User: The target is bacterial ribosomal RNA large subunit methyltransferase H.

Target sequence: MYRFSIVAVGRLPAPLRAAADHYRRRLSQLAAVREIEVREAAGPSPETAAERERVRTDESARVLRATPKGAFRVLVDPRGTLLASEALAAHLDRWGMAGRSDIAWLIGGSEGFSREMPEAVDFVWSLSPLTFPHSLARVIVYEQLYRALKILRGEPYHK

Starting minibinder: MTIEEKIEFYEYMLKLIDEYIKKHGKAPAQPLVYFDPGEELPPYATKEHLEAKLAKYKAKLAQ

Predicted complex (target, then binder):
Amino acid sequence: MYRFSIVAVGRLPAPLRAAADHYRRRLSQLAAVREIEVREAAGPSPETAAERERVRTDESARVLRATPKGAFRVLVDPRGTLLASEALAAHLDRWGMAGRSDIAWLIGGSEGFSREMPEAVDFVWSLSPLTFPHSLARVIVYEQLYRALKILRGEPYHK
Amino acid sequence: MTIEEKIEFYEYMLKLIDEYIKKHGKAPAQPLVYFDPGEELPPYATKEHLEAKLAKYKAKLAQ
């Protein structure tokens, strides 16, 4: 049985929280699921490249510290690999067969993750080439994990 | 999700598309995610698709 820890920066706006919780409840029927929400870096929006990188570094450290020890780490980041839903399911199956069924899904804040963060994880997953608000990523991750497990179980949902 | 929650979700998604258009001068190729439980939808949603969904749920709420 898979255990998923969604470690994410910041709170969701109410419409996205409702959508995320909808898919989280579905996913929890198929896996052990928890969400670990870490705080955003304090202060006003960063204005310089240096300020932005300091926010990224701070939030990356917060996410890593909140990640369960020994979990397989998947970083959700534009620098990663784009996956069709079938490919994501295949990755989950392979990781589970290799004994890596305790998986942490790391989702950044509005500035994303530090330059070095990919070096600290086991796999980097890109949700899309398109730019979108960071808060939408959490909803996408919950929906795609649910879809991937339905594919692995051969249950109707994915077409 | 309740009908009201779906309305709020689609309104929020349309707001994101409008903000993108304002910033970039054109629509995004597509929003990434569709979340309507129990309905099958393509993985891509256009502004027109989201507007149709919003109208559908607003009509249901008025009933």

The structures and binding outcomes here are all predictions, with no experimental measurements behind them.

The binder's Glu5, in its first helix, only grazes target Ala18. Might Glu5 to Lys make it a weaker binder?

Model: Not weaker, just about equivalent in the predictions, so the start remains the running best. Lysine also only brushes Ala18, although the pose shifts. Charge seems to matter little here.

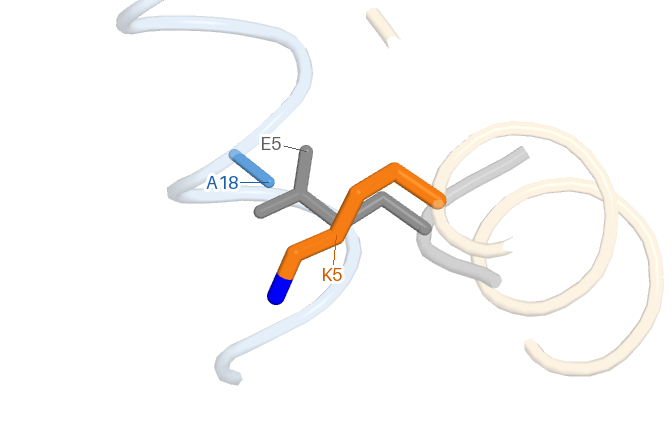
Glu5 to Lys beside target Ala18, with the old side chain gray, the new one orange and target residues blue. Here and below, any dashes link polar atoms that lie close in one sampled model; a bond that most other predictions lack is treated as absent in the text.

User: Glu8, on the same helix, rests against target Pro15. Is binding enhanced by Glu8 to Ile?

Model: No, predicted binding is diminished. The mutant has no reliable pose, so contacts cannot explain the loss.

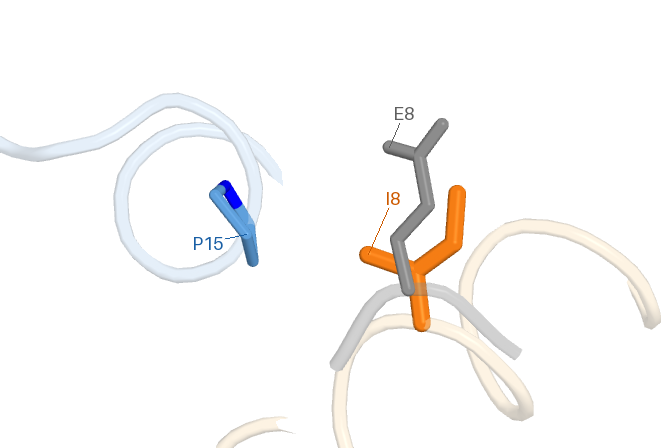
Glu8 to Ile, with target Pro15.

User: The binder's loop residue Tyr34 skims target Tyr23 and Glu143. Does Tyr34 to Pro leave binding unchanged?

Model: No, computed binding goes up, and this becomes the running best. Pro34 sits against Glu143, and its backbone hydrogen-bonds to Tyr23. Proline's ring restricts the backbone, which may hold the loop in a suitable shape.

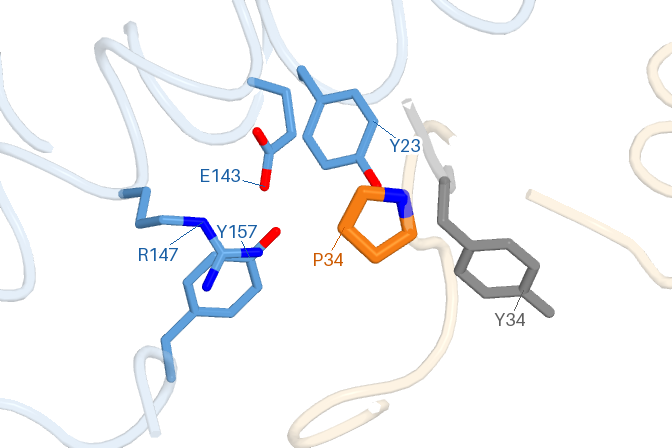
Tyr34 to Pro, with target Tyr23, Glu143, Arg147 and Tyr157.

User: Next door, Phe35 lies against target Ala19, His22 and Tyr23. Would Phe35 to Leu weaken binding?

Model: It is modelled as about equivalent, and Phe35 stays. Leucine only lightly meets those residues, but it may preserve enough nonpolar cover.

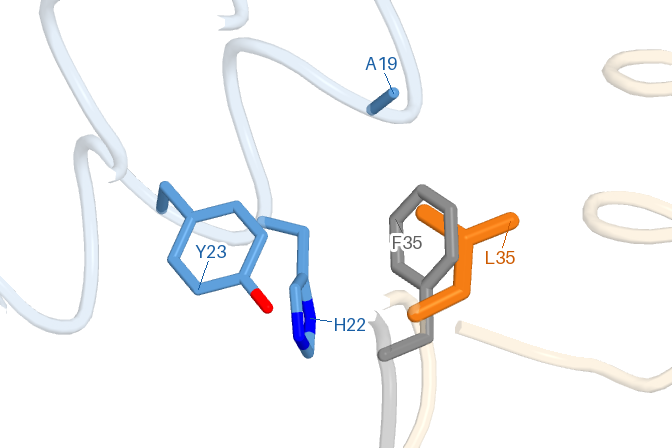
Phe35 to Leu, with target Ala19, His22 and Tyr23.

User: Gln30, in that loop, hardly reaches target Phe132 and Pro133. Does Gln30 to Ile enhance binding?

Model: Yes, predicted binding is greatly enhanced, and Ile30 joins Pro34 in the running best. Isoleucine settles against Pro133, and this nonpolar patch probably suits a hydrocarbon side chain better than a polar amide.

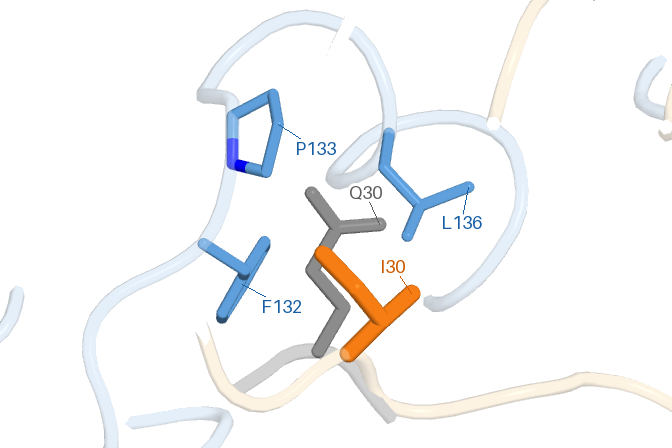
Gln30 to Ile, with target Phe132, Pro133 and Leu136.

User: The binder's loop residue Val33 nestles against target Tyr23, Val139, Ile140 and Glu143. Is binding unchanged by Val33 to Phe?

Model: Yes, essentially unchanged in the model, so Val33 stays. The ring keeps the same partners. Elsewhere, gains and losses may cancel: binder Pro28 picks up target Pro133, for example, while binder Ile30 loses it.

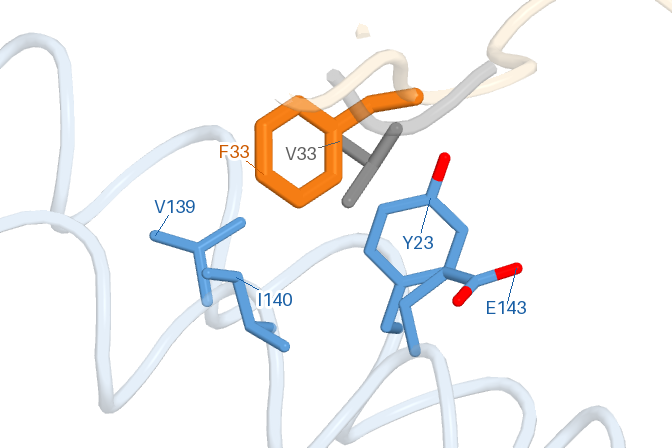
Val33 to Phe, with target Tyr23, Val139, Ile140 and Glu143.

User: Binder Phe35 now contacts target Ala19 and Tyr23. Does Phe35 to Tyr make a weaker binder?

Model: Yes, a far weaker one by prediction. Tyrosine keeps Tyr23 but loses Ala19. Since leucine is tolerated, the likely trouble is fitting a polar hydroxyl into a largely nonpolar site.

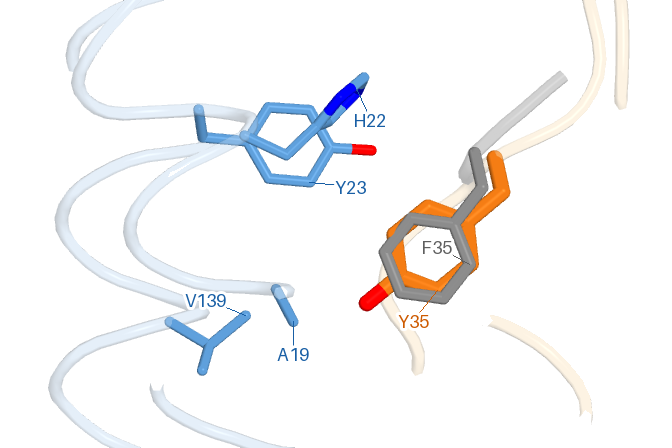
Phe35 to Tyr, with target Ala19, His22, Tyr23 and Val139.

User: Tyr12, on the binder's first helix, covers target Pro13, Pro15 and Leu16. Is binding improved by Tyr12 to Asp?

Model: No, it is predicted to fall sharply, and no dependable pose emerges. A short, charged side chain is presumably a poor substitute for a ring over this hydrophobic patch.

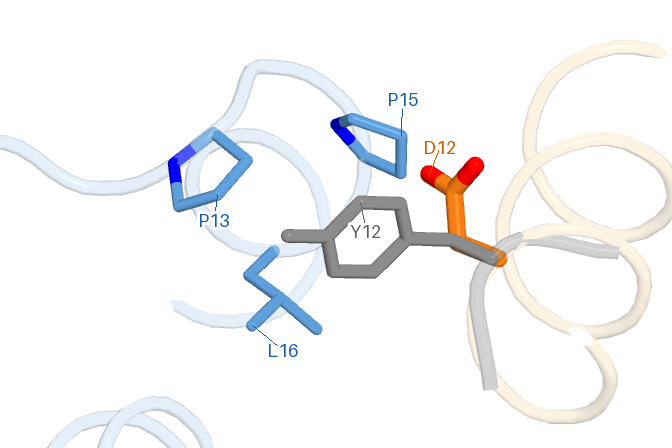
Tyr12 to Asp, laid onto the earlier design's pose, with target Pro13, Pro15 and Leu16.

User: Met1, at the binder's tip, leans on target Ala19 and His22. Does Met1 to Tyr leave binding as it is?

Model: No, computed binding goes far down. The mutant cannot be placed with confidence, so it is only a guess that flexible methionine fits where a rigid ring cannot.

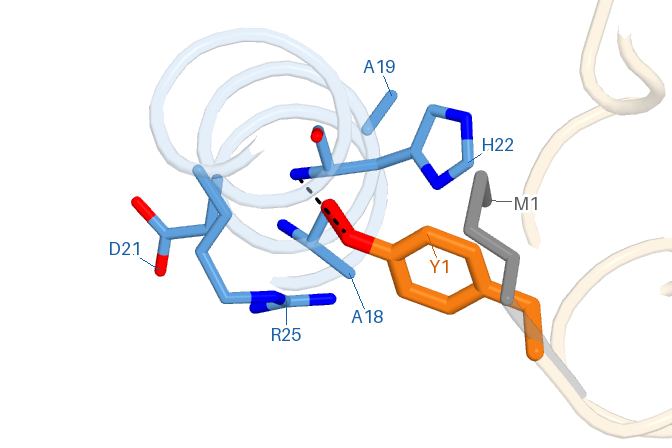
Met1 to Tyr, with target Ala18, Ala19, Asp21, His22 and Arg25.

User: Back at binder Glu5, which just brushes target Ala18, might Glu5 to Phe weaken binding?

Model: Yes, it is expected to be much weaker. The ring presses on Ala18 and binder Tyr44 gains target Ser128, but binder Phe9 and Val33 lose target Leu136 and Ile140, respectively. Given that lysine is tolerated, rigid bulk may be disturbing the wider fit.

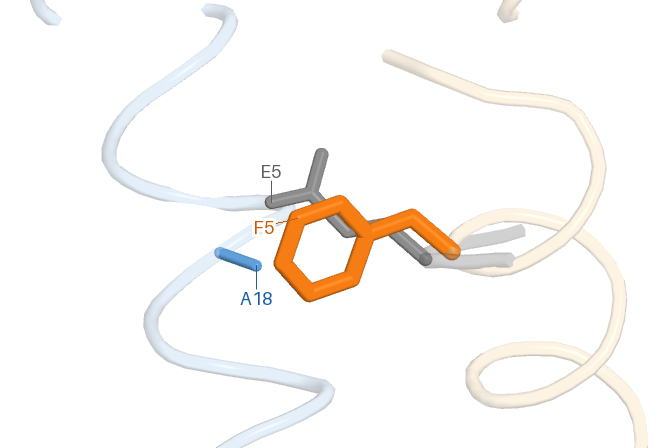
Glu5 to Phe, with target Ala18.

User: Pro31, in the binder's loop, touches target Phe132 and Ile140. Is binding enhanced by Pro31 to Trp?

Model: No, modelled binding is diminished. Tryptophan keeps Ile140 but loses Phe132, and binder Val33 comes away from Ile140. The large ring probably unsettles a loop that compact proline seats well.

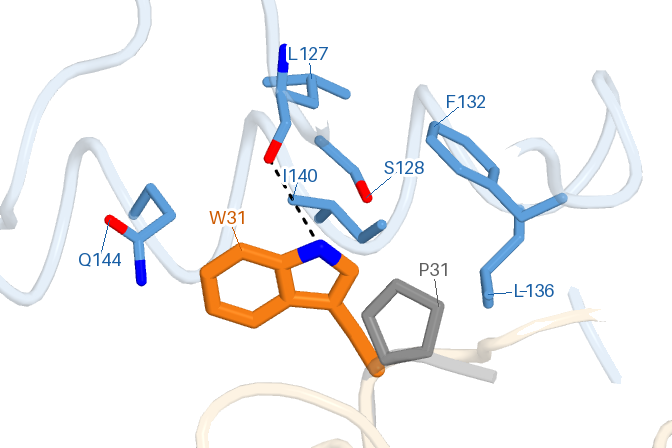
Pro31 to Trp, with target Leu127, Ser128, Phe132, Leu136, Ile140 and Gln144.

User: The binder's loop residue Gly38 has no lasting target contact. Does Gly38 to Asp leave binding unchanged?

Model: No, predicted binding goes down. Aspartate finds no partner either, and binder Ile30 loses target Pro133. The effect looks indirect, perhaps because the loop needs glycine's backbone freedom.

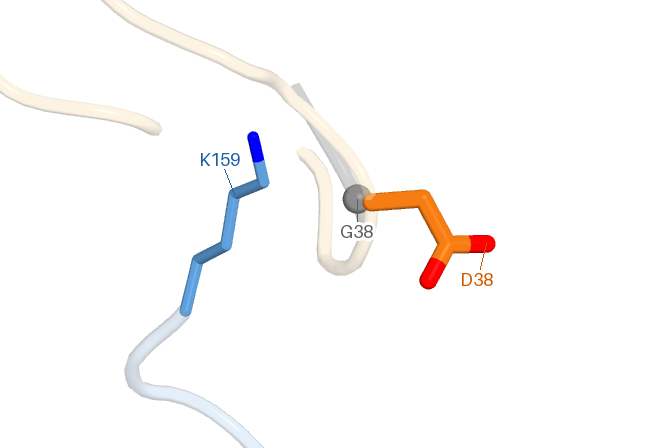
Gly38 to Asp, with target Lys159.

User: Returning to binder Tyr12, over target Pro13, Pro15 and Leu16, would Tyr12 to Ile give a weaker binder?

Model: Yes, far weaker in the predictions. Isoleucine meets the same residues, so contacts alone do not explain it. With aspartate also faring badly, the position may need a broad, flat ring.

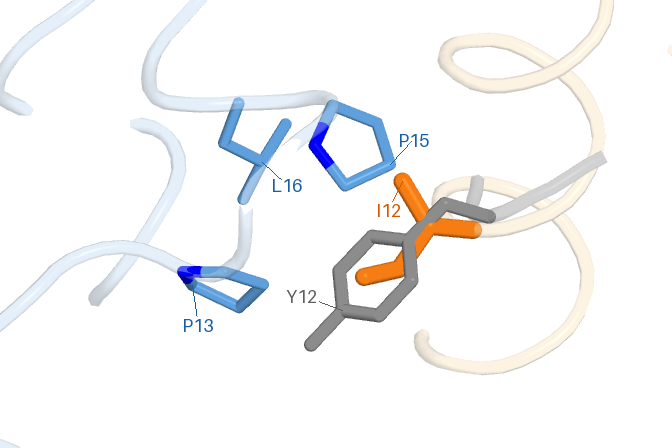
Tyr12 to Ile, with target Pro13, Pro15 and Leu16.

User: Glu40, in the binder's loop, forms a salt bridge with target Lys159. Does Glu40 to Tyr enhance binding?

Model: No, computed binding is reduced. Tyrosine has no consistent contact with the target, and losing the charge pair is the likely cost.

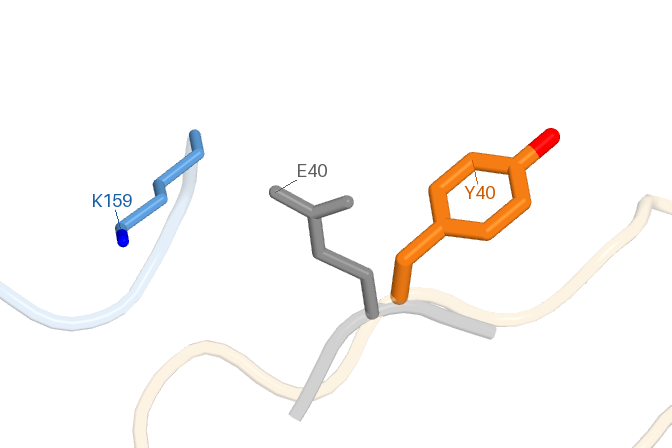
Glu40 to Tyr, with target Lys159.

User: Binder Phe35 still rests on target Ala19 and Tyr23. Does binding stay the same with Phe35 to Val?

Model: No, it is predicted to go down. Valine only skims target His22 and Tyr23. Among other shifts, binder Pro37 gains target Arg26, while binder Phe9 and Ile30 lose target Leu136 and Pro133. Valine may lack the reach that lets leucine stand in for the ring.

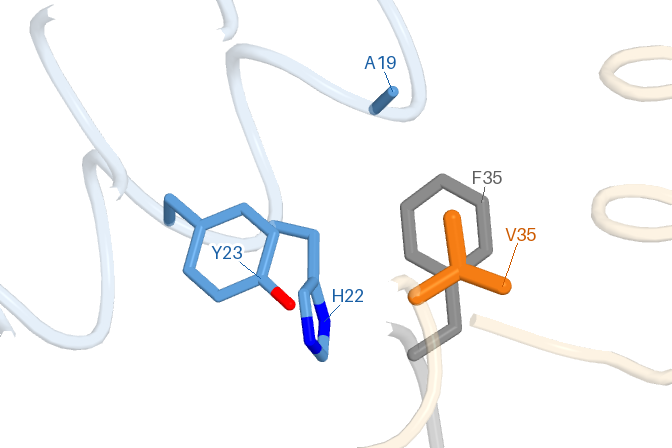
Phe35 to Val, with target Ala19, His22 and Tyr23.

User: In the running best, loop residue Leu32 makes no persistent target contact. Might Leu32 to Ser make a weaker binder?

Model: Not weaker; it is predicted to be stronger, in fact, and becomes the running best. Serine has no steady partner either, but binder Tyr20 now hydrogen-bonds to the backbone of target Thr131 and lies against target Phe132, and binder Leu16 reaches target Leu136. Binder Phe9, Val33 and Tyr44 give up some packing. A small polar residue may let the loop settle differently.

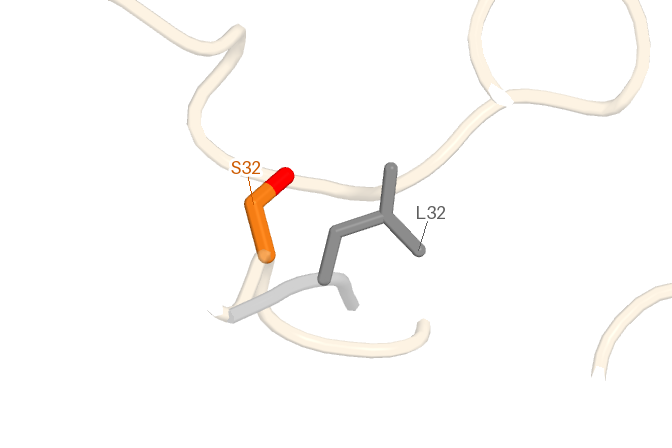
Leu32 to Ser, with no target residue close enough to be drawn.

User: Which design is best overall?

Model: The one combining Tyr34 to Pro, Gln30 to Ile and Leu32 to Ser. It is predicted to bind far better than the start, with a confidently modelled interface.

Final sequence: MTIEEKIEFYEYMLKLIDEYIKKHGKAPAIPSVPFDPGEELPPYATKEHLEAKLAKYKAKLAQ

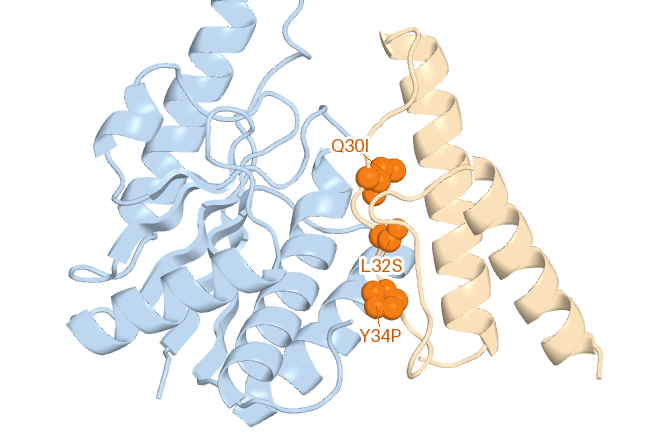
The final complex, with the target pale blue, the binder pale orange and side chains that differ from the start as orange spheres.

User: What does this target want from a binder?

Model: The predictions favor mostly nonpolar packing from a helix and a loop. On the binder's helix, they favor aromatic Tyr12 over target Pro13, Pro15 and Leu16, with Glu8 nearby and flexible Met1 at the tip. Binder Phe9, Met13, Leu16 and Tyr20 extend that face, though no mutation tests them.

In the binder's loop, they favor hydrophobic Ile30 against target Phe132 and Pro133, proline at 31 and 34, and small, polar Ser32. Position 33 accepts valine or phenylalanine, and 35 phenylalanine or leucine. Gly38 and acidic Glu40 appear worth keeping, although the salt bridge is not among the final design's contacts.

They disfavor aspartate or isoleucine at binder position 12, isoleucine at 8, tyrosine or valine at 35, and the aromatic replacements tried at 1, 5, 31 and 40. Added hydrophobicity seems to help only where its shape fits.